Designing a minibinder against a flavin reductase like domain-containing protein

The target was a flavin reductase like domain-containing protein from unclassified Flavobacteriales.

Target sequence: MRRPWNLIDVPVYSLITEDQCGNINMNICTYVSVSSLKPKTYCIAIDKTTKTYSNLSHNSLVVLQLLNKKNIQLVKILGKKSAYKYDKISYLKKNNFLNHISKLELLKYINSFISLNKKQIITTDTDHDLFIFTIDKYKVFSQENILTFQDLINNKIIL

Starting binder sequence: SGDDLVIVTVTADQIVNDPELRRLFKQAFREARRAGGTESQIRNQAFVRFPQLVLQYAKSQGVKNVAIVVEVDDLKAARKELLGVN

This is the structural model for those sequences.
Amino acid sequence: MRRPWNLIDVPVYSLITEDQCGNINMNICTYVSVSSLKPKTYCIAIDKTTKTYSNLSHNSLVVLQLLNKKNIQLVKILGKKSAYKYDKISYLKKNNFLNHISKLELLKYINSFISLNKKQIITTDTDHDLFIFTIDKYKVFSQENILTFQDLINNKIIL
Amino acid sequence: SGDDLVIVTVTADQIVNDPELRRLFKQAFREARRAGGTESQIRNQAFVRFPQLVLQYAKSQGVKNVAIVVEVDDLKAARKELLGVN
């Protein structure tokens, strides 16, 4: 029996951040929600131990990618390999998984991207901090075939 | 003292006028400067570090269940006031 927080199906995202040297990283995240309409904001819970968290401390680049079912092949690499131990971006470039769109290096086949600006930081004594972001810009490429948490379970990528 | 969650919203005025918050804010920038980088990178790093230092301080003073809430615009205002940068 799955626990309550794993019963609800949710979209799968990738968050693009960059380190002190300008090297980008991509992760997998699902703790993403719209948190306000006026202004439009996103709330993202980010694990304090991750490269993503460290990158948010160094640079302002934050791009949220809504993943497509065609991206499922990349989830193990982006989600299960530590950016501290594995060069994910070289893998993506070498295997032709990246597009240059709107001056950004994005995954091919994604449904949309959303560029974000940090607005509010909520720090608690837990393993995640909450970040509230405003939207800078976005683009929608497709409304169909959004990658979901259930797709990951069905393909035995998680559990 | 109790088990109730204490939500502490830290404003620019509090950072400037409270000696302990001012000290922690300056500490966050000293730590970020030692790590190096551009002025923008130092600012971003200090902005994330500061609420962590406030949380650690609150816990050291016996507050067991606390959340620290900061607005980035308040941090920018405090930086301008205390450190004299644009």

All structures and effects described here were computed, and none was confirmed by experiment.

The first design changed the starting binder by Asn44Leu + Ile68Leu and was expected to hurt greatly. Asn44, in helix 3, had rested against target His58 and hydrogen bonded to its backbone, while Ile68, in strand 2, had shared a backbone hydrogen bond with target Thr123. Afterwards the binder could not be placed reliably on the target. Leucine has no side-chain amide to replace that of Asn44, which offered one explanation, although the two changes were not separated.

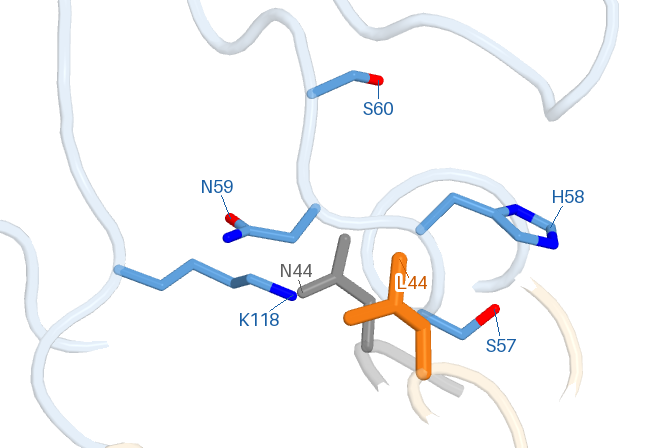
Asn44Leu is shown with the old side chain in gray, the new one in orange, and target Ser57, His58, Asn59 and Ser60 in blue. In every panel, a dashed line is a polar contact in that particular model; the description keeps to bonds found in a majority of the models.

Gln52Glu, also made on the starting binder, was expected to hurt severely. Gln52 in helix 3 had hydrogen bonded to target Tyr53, and with glutamate there no dependable complex emerged. The two side chains have nearly the same shape, so the likely cause was the added negative charge or the loss of the amide's hydrogen bond donor.

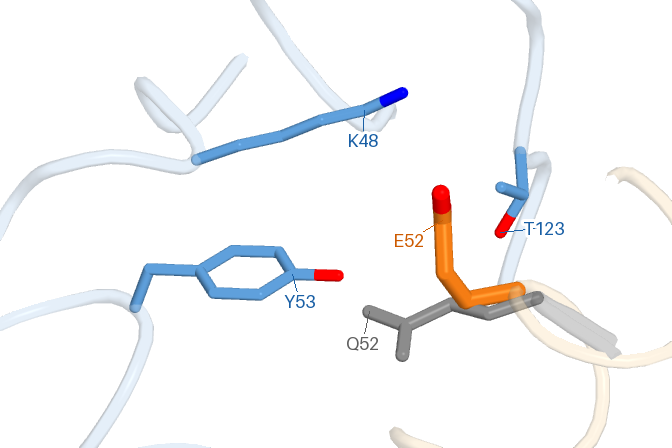
Gln52Glu is shown with target Lys48, Tyr53 and Thr123.

Arg43Gln was expected to help, and this design became the running best. Neither arginine nor glutamine at this helix 3 position kept up any contact with the target. The change removed a positive charge, but the contacts did not explain the gain.

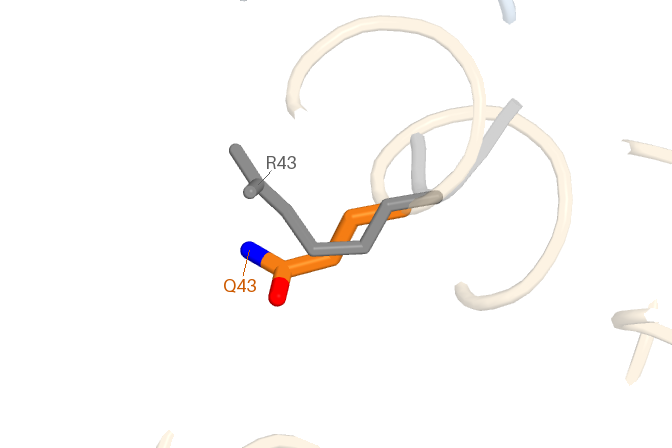
Arg43Gln is shown with no target residue near enough to draw.

Next came Gln45Leu + Glu71Asp, which was expected to help and was carried forward. In helix 3, position 45 kept its backbone hydrogen bond to target Ser57 but stopped leaning on His58. In strand 2, Asp71 gave up glutamate's hydrogen bond to target Gln120, kept the salt bridge to Lys119 and lay against both residues. Binder Asp73 gained its own salt bridge to that lysine, while binder Val69 lost contact with Gln120. The shorter acid may have let both aspartates share the lysine, but neither change was tested alone.

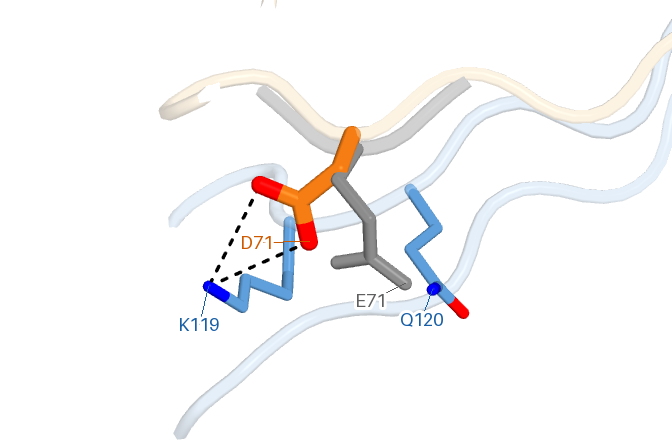
Glu71Asp is shown with target Lys119 and Gln120.

Leu55Met + Val66Ala was expected to make little difference, so the running best stood. Both original residues had only grazed target Thr123, Thr124 and Asp125. Met55 in helix 3 settled against that stretch and the backbone of Ala66 in strand 2 hydrogen bonded to Asp125, but binder Lys59 no longer rested on that aspartate. The gains and the loss may have cancelled.

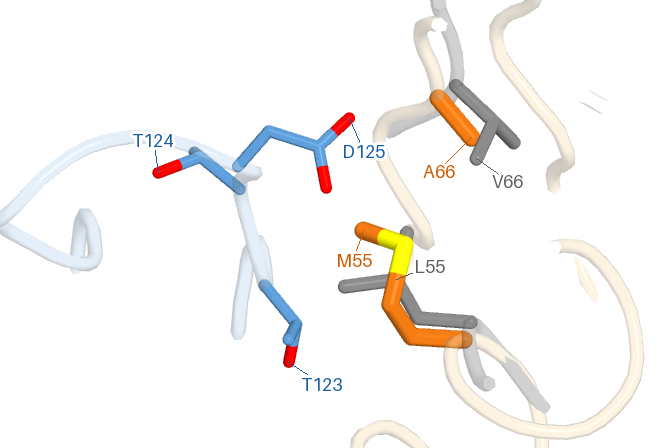
Leu55Met + Val66Ala is shown with target Thr123, Thr124 and Asp125.

The pair Gln41Thr + Val72Tyr was expected to hurt badly. Gln41 in helix 3 had hydrogen bonded to target Asn59 and the backbone of Gln20, whereas the shorter threonine merely lay against Gln20. In helix 4, Tyr72 kept valine's contacts with target Lys118 and Lys119 and spread onto Gln120 and Ile121. Meanwhile binder Val70 lost its packing against Ile121, and binder Asp73 its salt bridge. The ring's broader contact apparently could not make up for the interactions lost across this design.

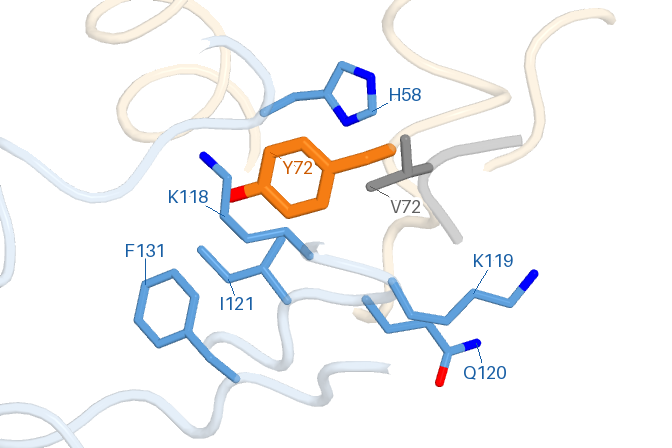
Val72Tyr is shown with target residues including Lys118, Lys119, Gln120 and Ile121.

On its own, Asn44Val was expected to hurt greatly. Asparagine had hydrogen bonded to the backbone of target His58, and with valine the binder's position became uncertain. Valine's side chain cannot make that bond, and its branching close to the backbone suits a helix poorly. Together with the earlier leucine design, this suggested that the site needed the polar amide.

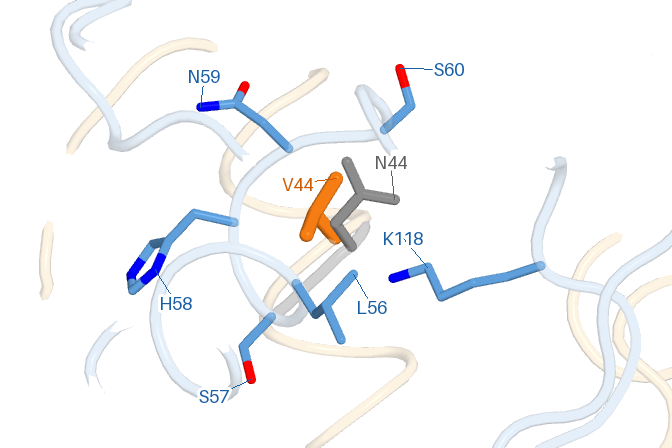
Asn44Val is laid onto the earlier design's pose, with target residues including Ser57, His58 and Asn59.

Pro51Ala was expected to hurt, though less drastically, and was dropped. Proline and alanine at this helix 3 position both only brushed target Thr123, and binder Leu55 even gained contact with target Thr124. The contacts did not account for the loss; proline's rigid ring may have held the helix in a useful shape.

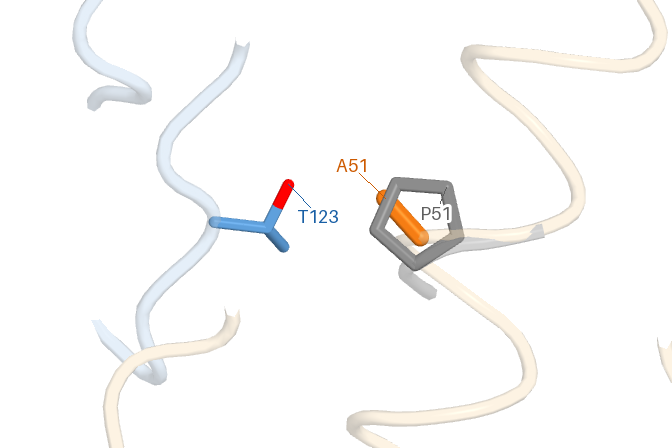
Pro51Ala is shown with target Thr123.

Leu45Asn + Val48Met was expected to help, and both changes joined the running best. Asn45 made the same backbone hydrogen bond to target Ser57 as glutamine and leucine had. Val48, a turn further along helix 3, had touched target Tyr53 and Ser57, and methionine extended this to Leu56 and Phe131. Binder Gln41 also came to rest against target His58. A long, flexible, nonpolar side chain plausibly reached a hydrophobic patch that valine could not, although Asn45 may have shared in the gain.

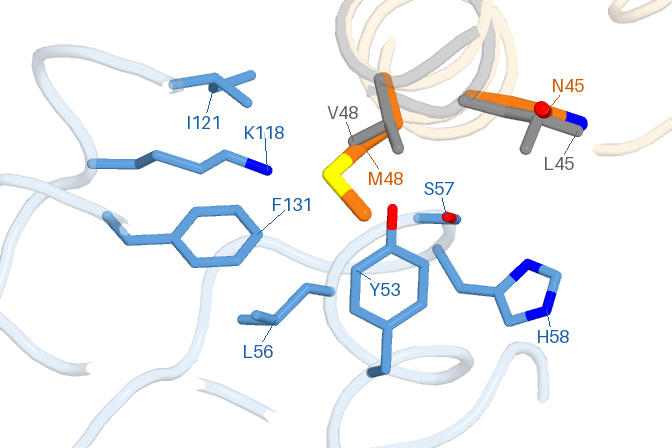
Leu45Asn + Val48Met is shown with target residues including Tyr53, Leu56, Ser57 and Phe131.

Made on that new running best, Phe47Gly + Pro51Ala was expected to hurt heavily. Position 47 in helix 3 only skimmed target Ile121 before and after. Pro51 had by now settled against target Thr123, and alanine made only faint contact. Binder Asn44 lost its hydrogen bond to target His58, and binder Val70 its packing against Ile121. Pro51Ala had already been unfavorable alone, and replacing a large ring with flexible glycine may have loosened the helix further.

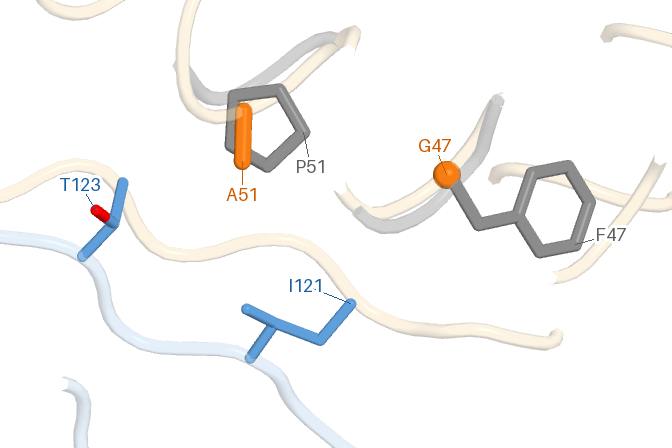
Phe47Gly + Pro51Ala is shown with target Ile121 and Thr123.

Asn44His + Pro51Leu was expected to hurt sharply. The original residues had engaged target His58 and Thr123 respectively, and the new design yielded no trustworthy arrangement of the two proteins. Histidine can hydrogen bond but is bulkier than asparagine, so polarity alone may not have been enough at position 44. The loss of the proline could also have contributed.

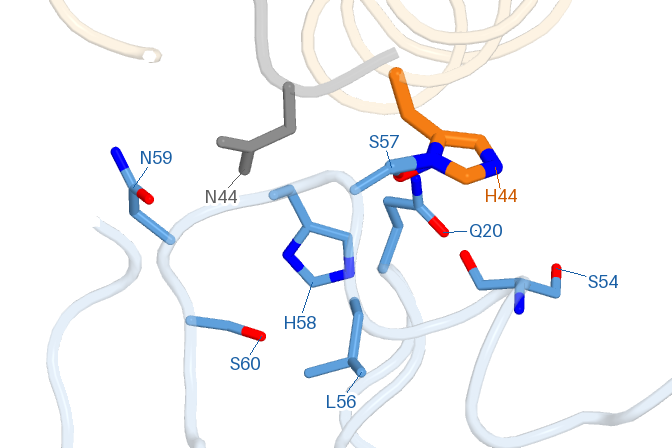
Asn44His is shown with target residues including Gln20, Ser57, His58 and Asn59.

The design carrying Gln41Leu + Lys64Arg was expected to hurt a great deal. Gln41 had hydrogen bonded to target Gln20 and Asn59 and lain against His58, while Lys64, in a binder loop, had scarcely reached target Asp125. The new complex was too uncertain for its contacts to be read. Since arginine preserved the charge and leucine removed the hydrogen bonding group, position 41 was the likelier cause, though it was not isolated.

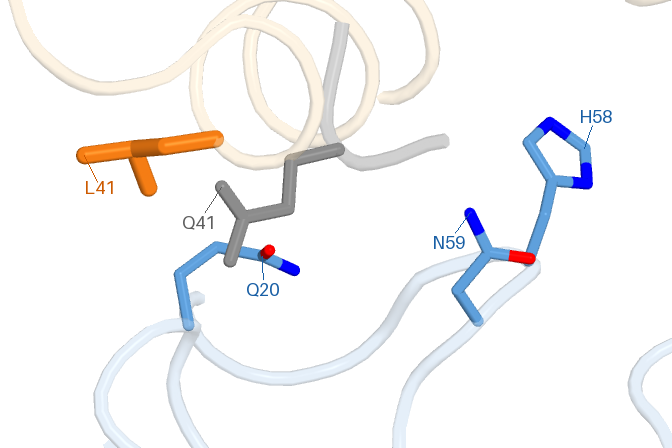
Gln41Leu is shown with target Gln20, His58 and Asn59.

Gln52Arg + Val70Ile was expected to hurt severely. Arginine still hydrogen bonded to target Tyr53. Ile70 in strand 2 kept the backbone hydrogen bond to target Ile121 but, despite being larger, lost valine's packing against it. Binder Asn45 gained packing against target Ser57. These modest shifts did not fully explain so large a loss, which might have come from the bulky positive charge, a poorer fit at position 70, or both.

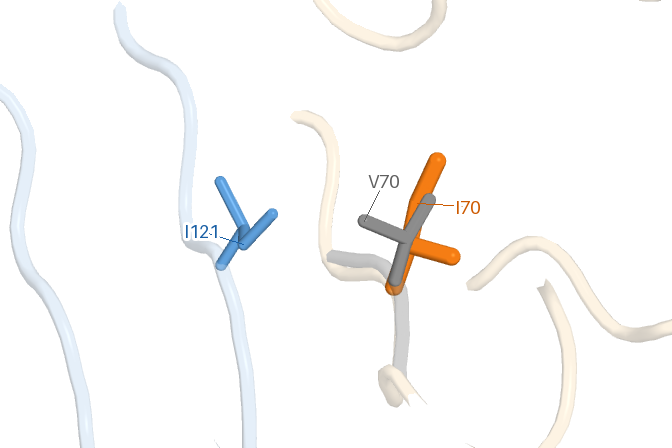
Val70Ile is shown with target Ile121.

The single change Met48Lys was expected to hurt greatly. Methionine had nestled among target Tyr53, Leu56, Ser57 and Phe131, and with lysine the binder found no reliable placement. Lysine is also long and flexible, but its charged tip is costly to take out of water. Read alongside valine, this suggested that the site rewarded reach only when the side chain was nonpolar.

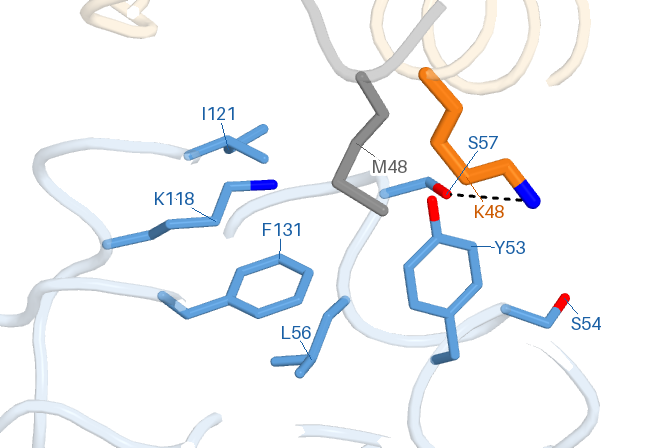
Met48Lys is shown with target residues including Tyr53, Leu56, Ser57 and Phe131.

Asp73Glu was expected neither to help nor to hurt appreciably, and it was not kept. Asp73 in helix 4 had formed a salt bridge with target Lys119, whereas glutamate made no lasting contact. Binder Asp71 also lost its packing against Lys119, and binder Pro51 against target Thr123. The bridge from position 73 thus seemed dispensable, perhaps because Asp71 still paired with the lysine's charge.

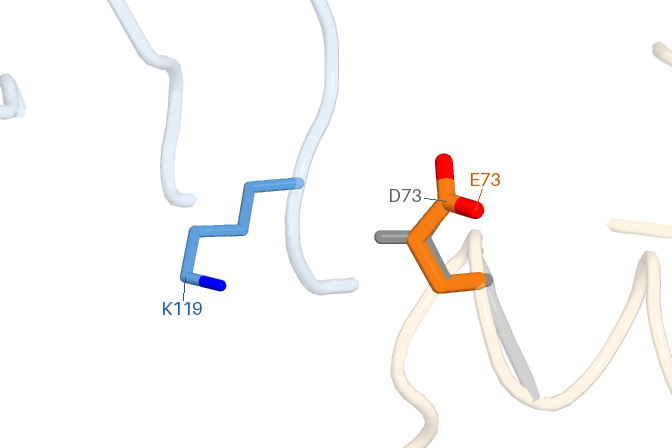
Asp73Glu is shown with target Lys119.

Together, Ile68Leu + Val70Ala were expected to hurt badly. Both strand 2 positions kept their backbone hydrogen bonds, to target Thr123 and Ile121 respectively, but the small alanine no longer packed against Ile121. Backbone pairing with the target's strand appeared to need support from well-fitting side chains. Ile68Leu was never tried alone, so its share remained unknown.

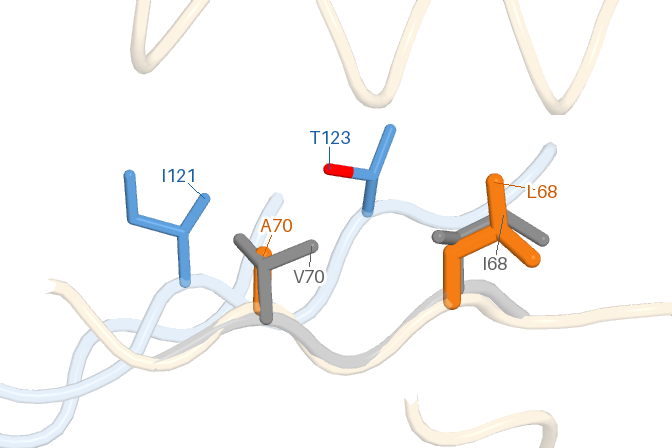
Ile68Leu + Val70Ala is shown with target Ile121 and Thr123.

Lys64Glu + Asp71Gly was expected to hurt heavily. Glu64 lost lysine's slight contact with target Asp125, possibly through repulsion between like charges. Gly71 only grazed target Lys119 and Gln120, and the salt bridges from binder positions 71 and 73 both disappeared. Binder Val69 gained contact with Gln120, but binder Pro51 and Val70 lost their packing. Glycine may have made the strand too flexible as well as leaving the target lysine unpaired.

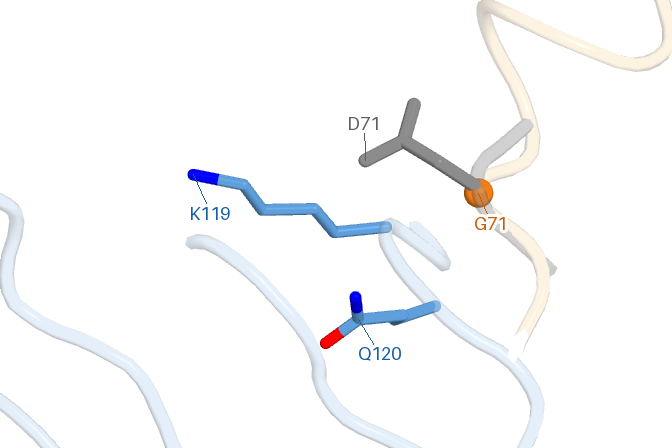
Asp71Gly is shown with target Lys119 and Gln120.

Gln52Met + Asp71Pro was expected to hurt greatly. Methionine lost the hydrogen bond to target Tyr53 and just brushed Thr123, while proline hardly met target Lys119 and Gln120. As in the glycine design, the salt bridges to Lys119 vanished along with the packing of binder Pro51 and Val70. Proline also fits poorly in most strands, but each change removed a polar interaction, so either could have been responsible.

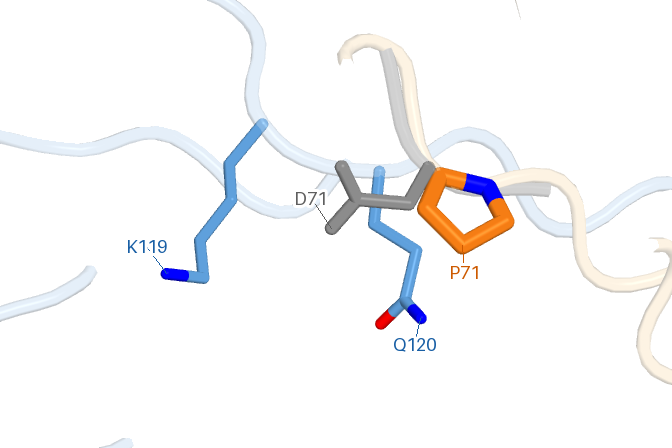
Asp71Pro is shown with target Lys119 and Gln120.

The best design overall was the one produced by Leu45Asn + Val48Met. It differed from the start by Arg43Gln + Gln45Asn + Val48Met + Glu71Asp and was predicted to be a far better binder, with a confidently modelled interface.

Final binder sequence: SGDDLVIVTVTADQIVNDPELRRLFKQAFREARRAGGTESQIQNNAFMRFPQLVLQYAKSQGVKNVAIVVDVDDLKAARKELLGVN

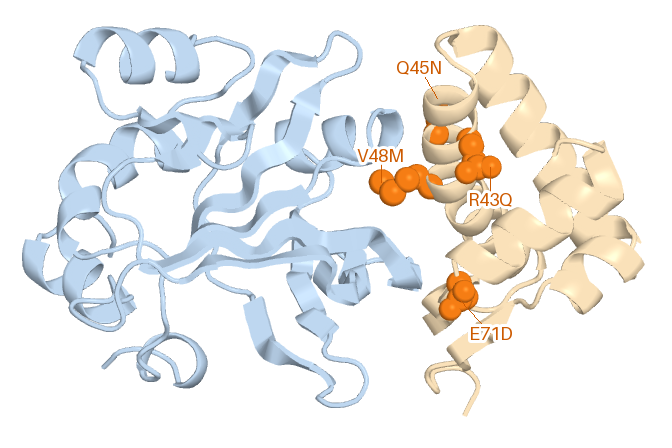
The whole final complex is shown with the target in pale blue, the binder in pale orange, and the side chains that differ from the start as orange spheres.

Along binder helix 3, the predictions favored a nonpolar anchor flanked by neutral amides. Met48 reached the patch formed by target Tyr53, Leu56 and Phe131, while binder Gln41 hydrogen bonded to target Gln20 and Asn59, Asn44 to target His58, and Gln52 to target Tyr53. Proline was preferred to alanine at binder position 51, and glutamine to arginine at 43, for reasons the contacts left unclear. Position 45 kept its backbone bond with every side chain tried.

Along binder strand 2 and into helix 4, the predictions favored backbone pairing of Ile68, Val70 and Val72 with target Thr123, Ile121 and Lys119, with valine's fit at 70 and an acid at 71 to meet that lysine. Binder Lys59 supplied a salt bridge to target Asp125 but was never varied. The clearest things to avoid were lysine at binder position 48, glutamate at 52 and valine at 44. Paired changes also argued, less directly, against losing the amide at 41, resizing Val70, placing a large ring at 72, or putting glycine at 47 or glycine or proline at 71.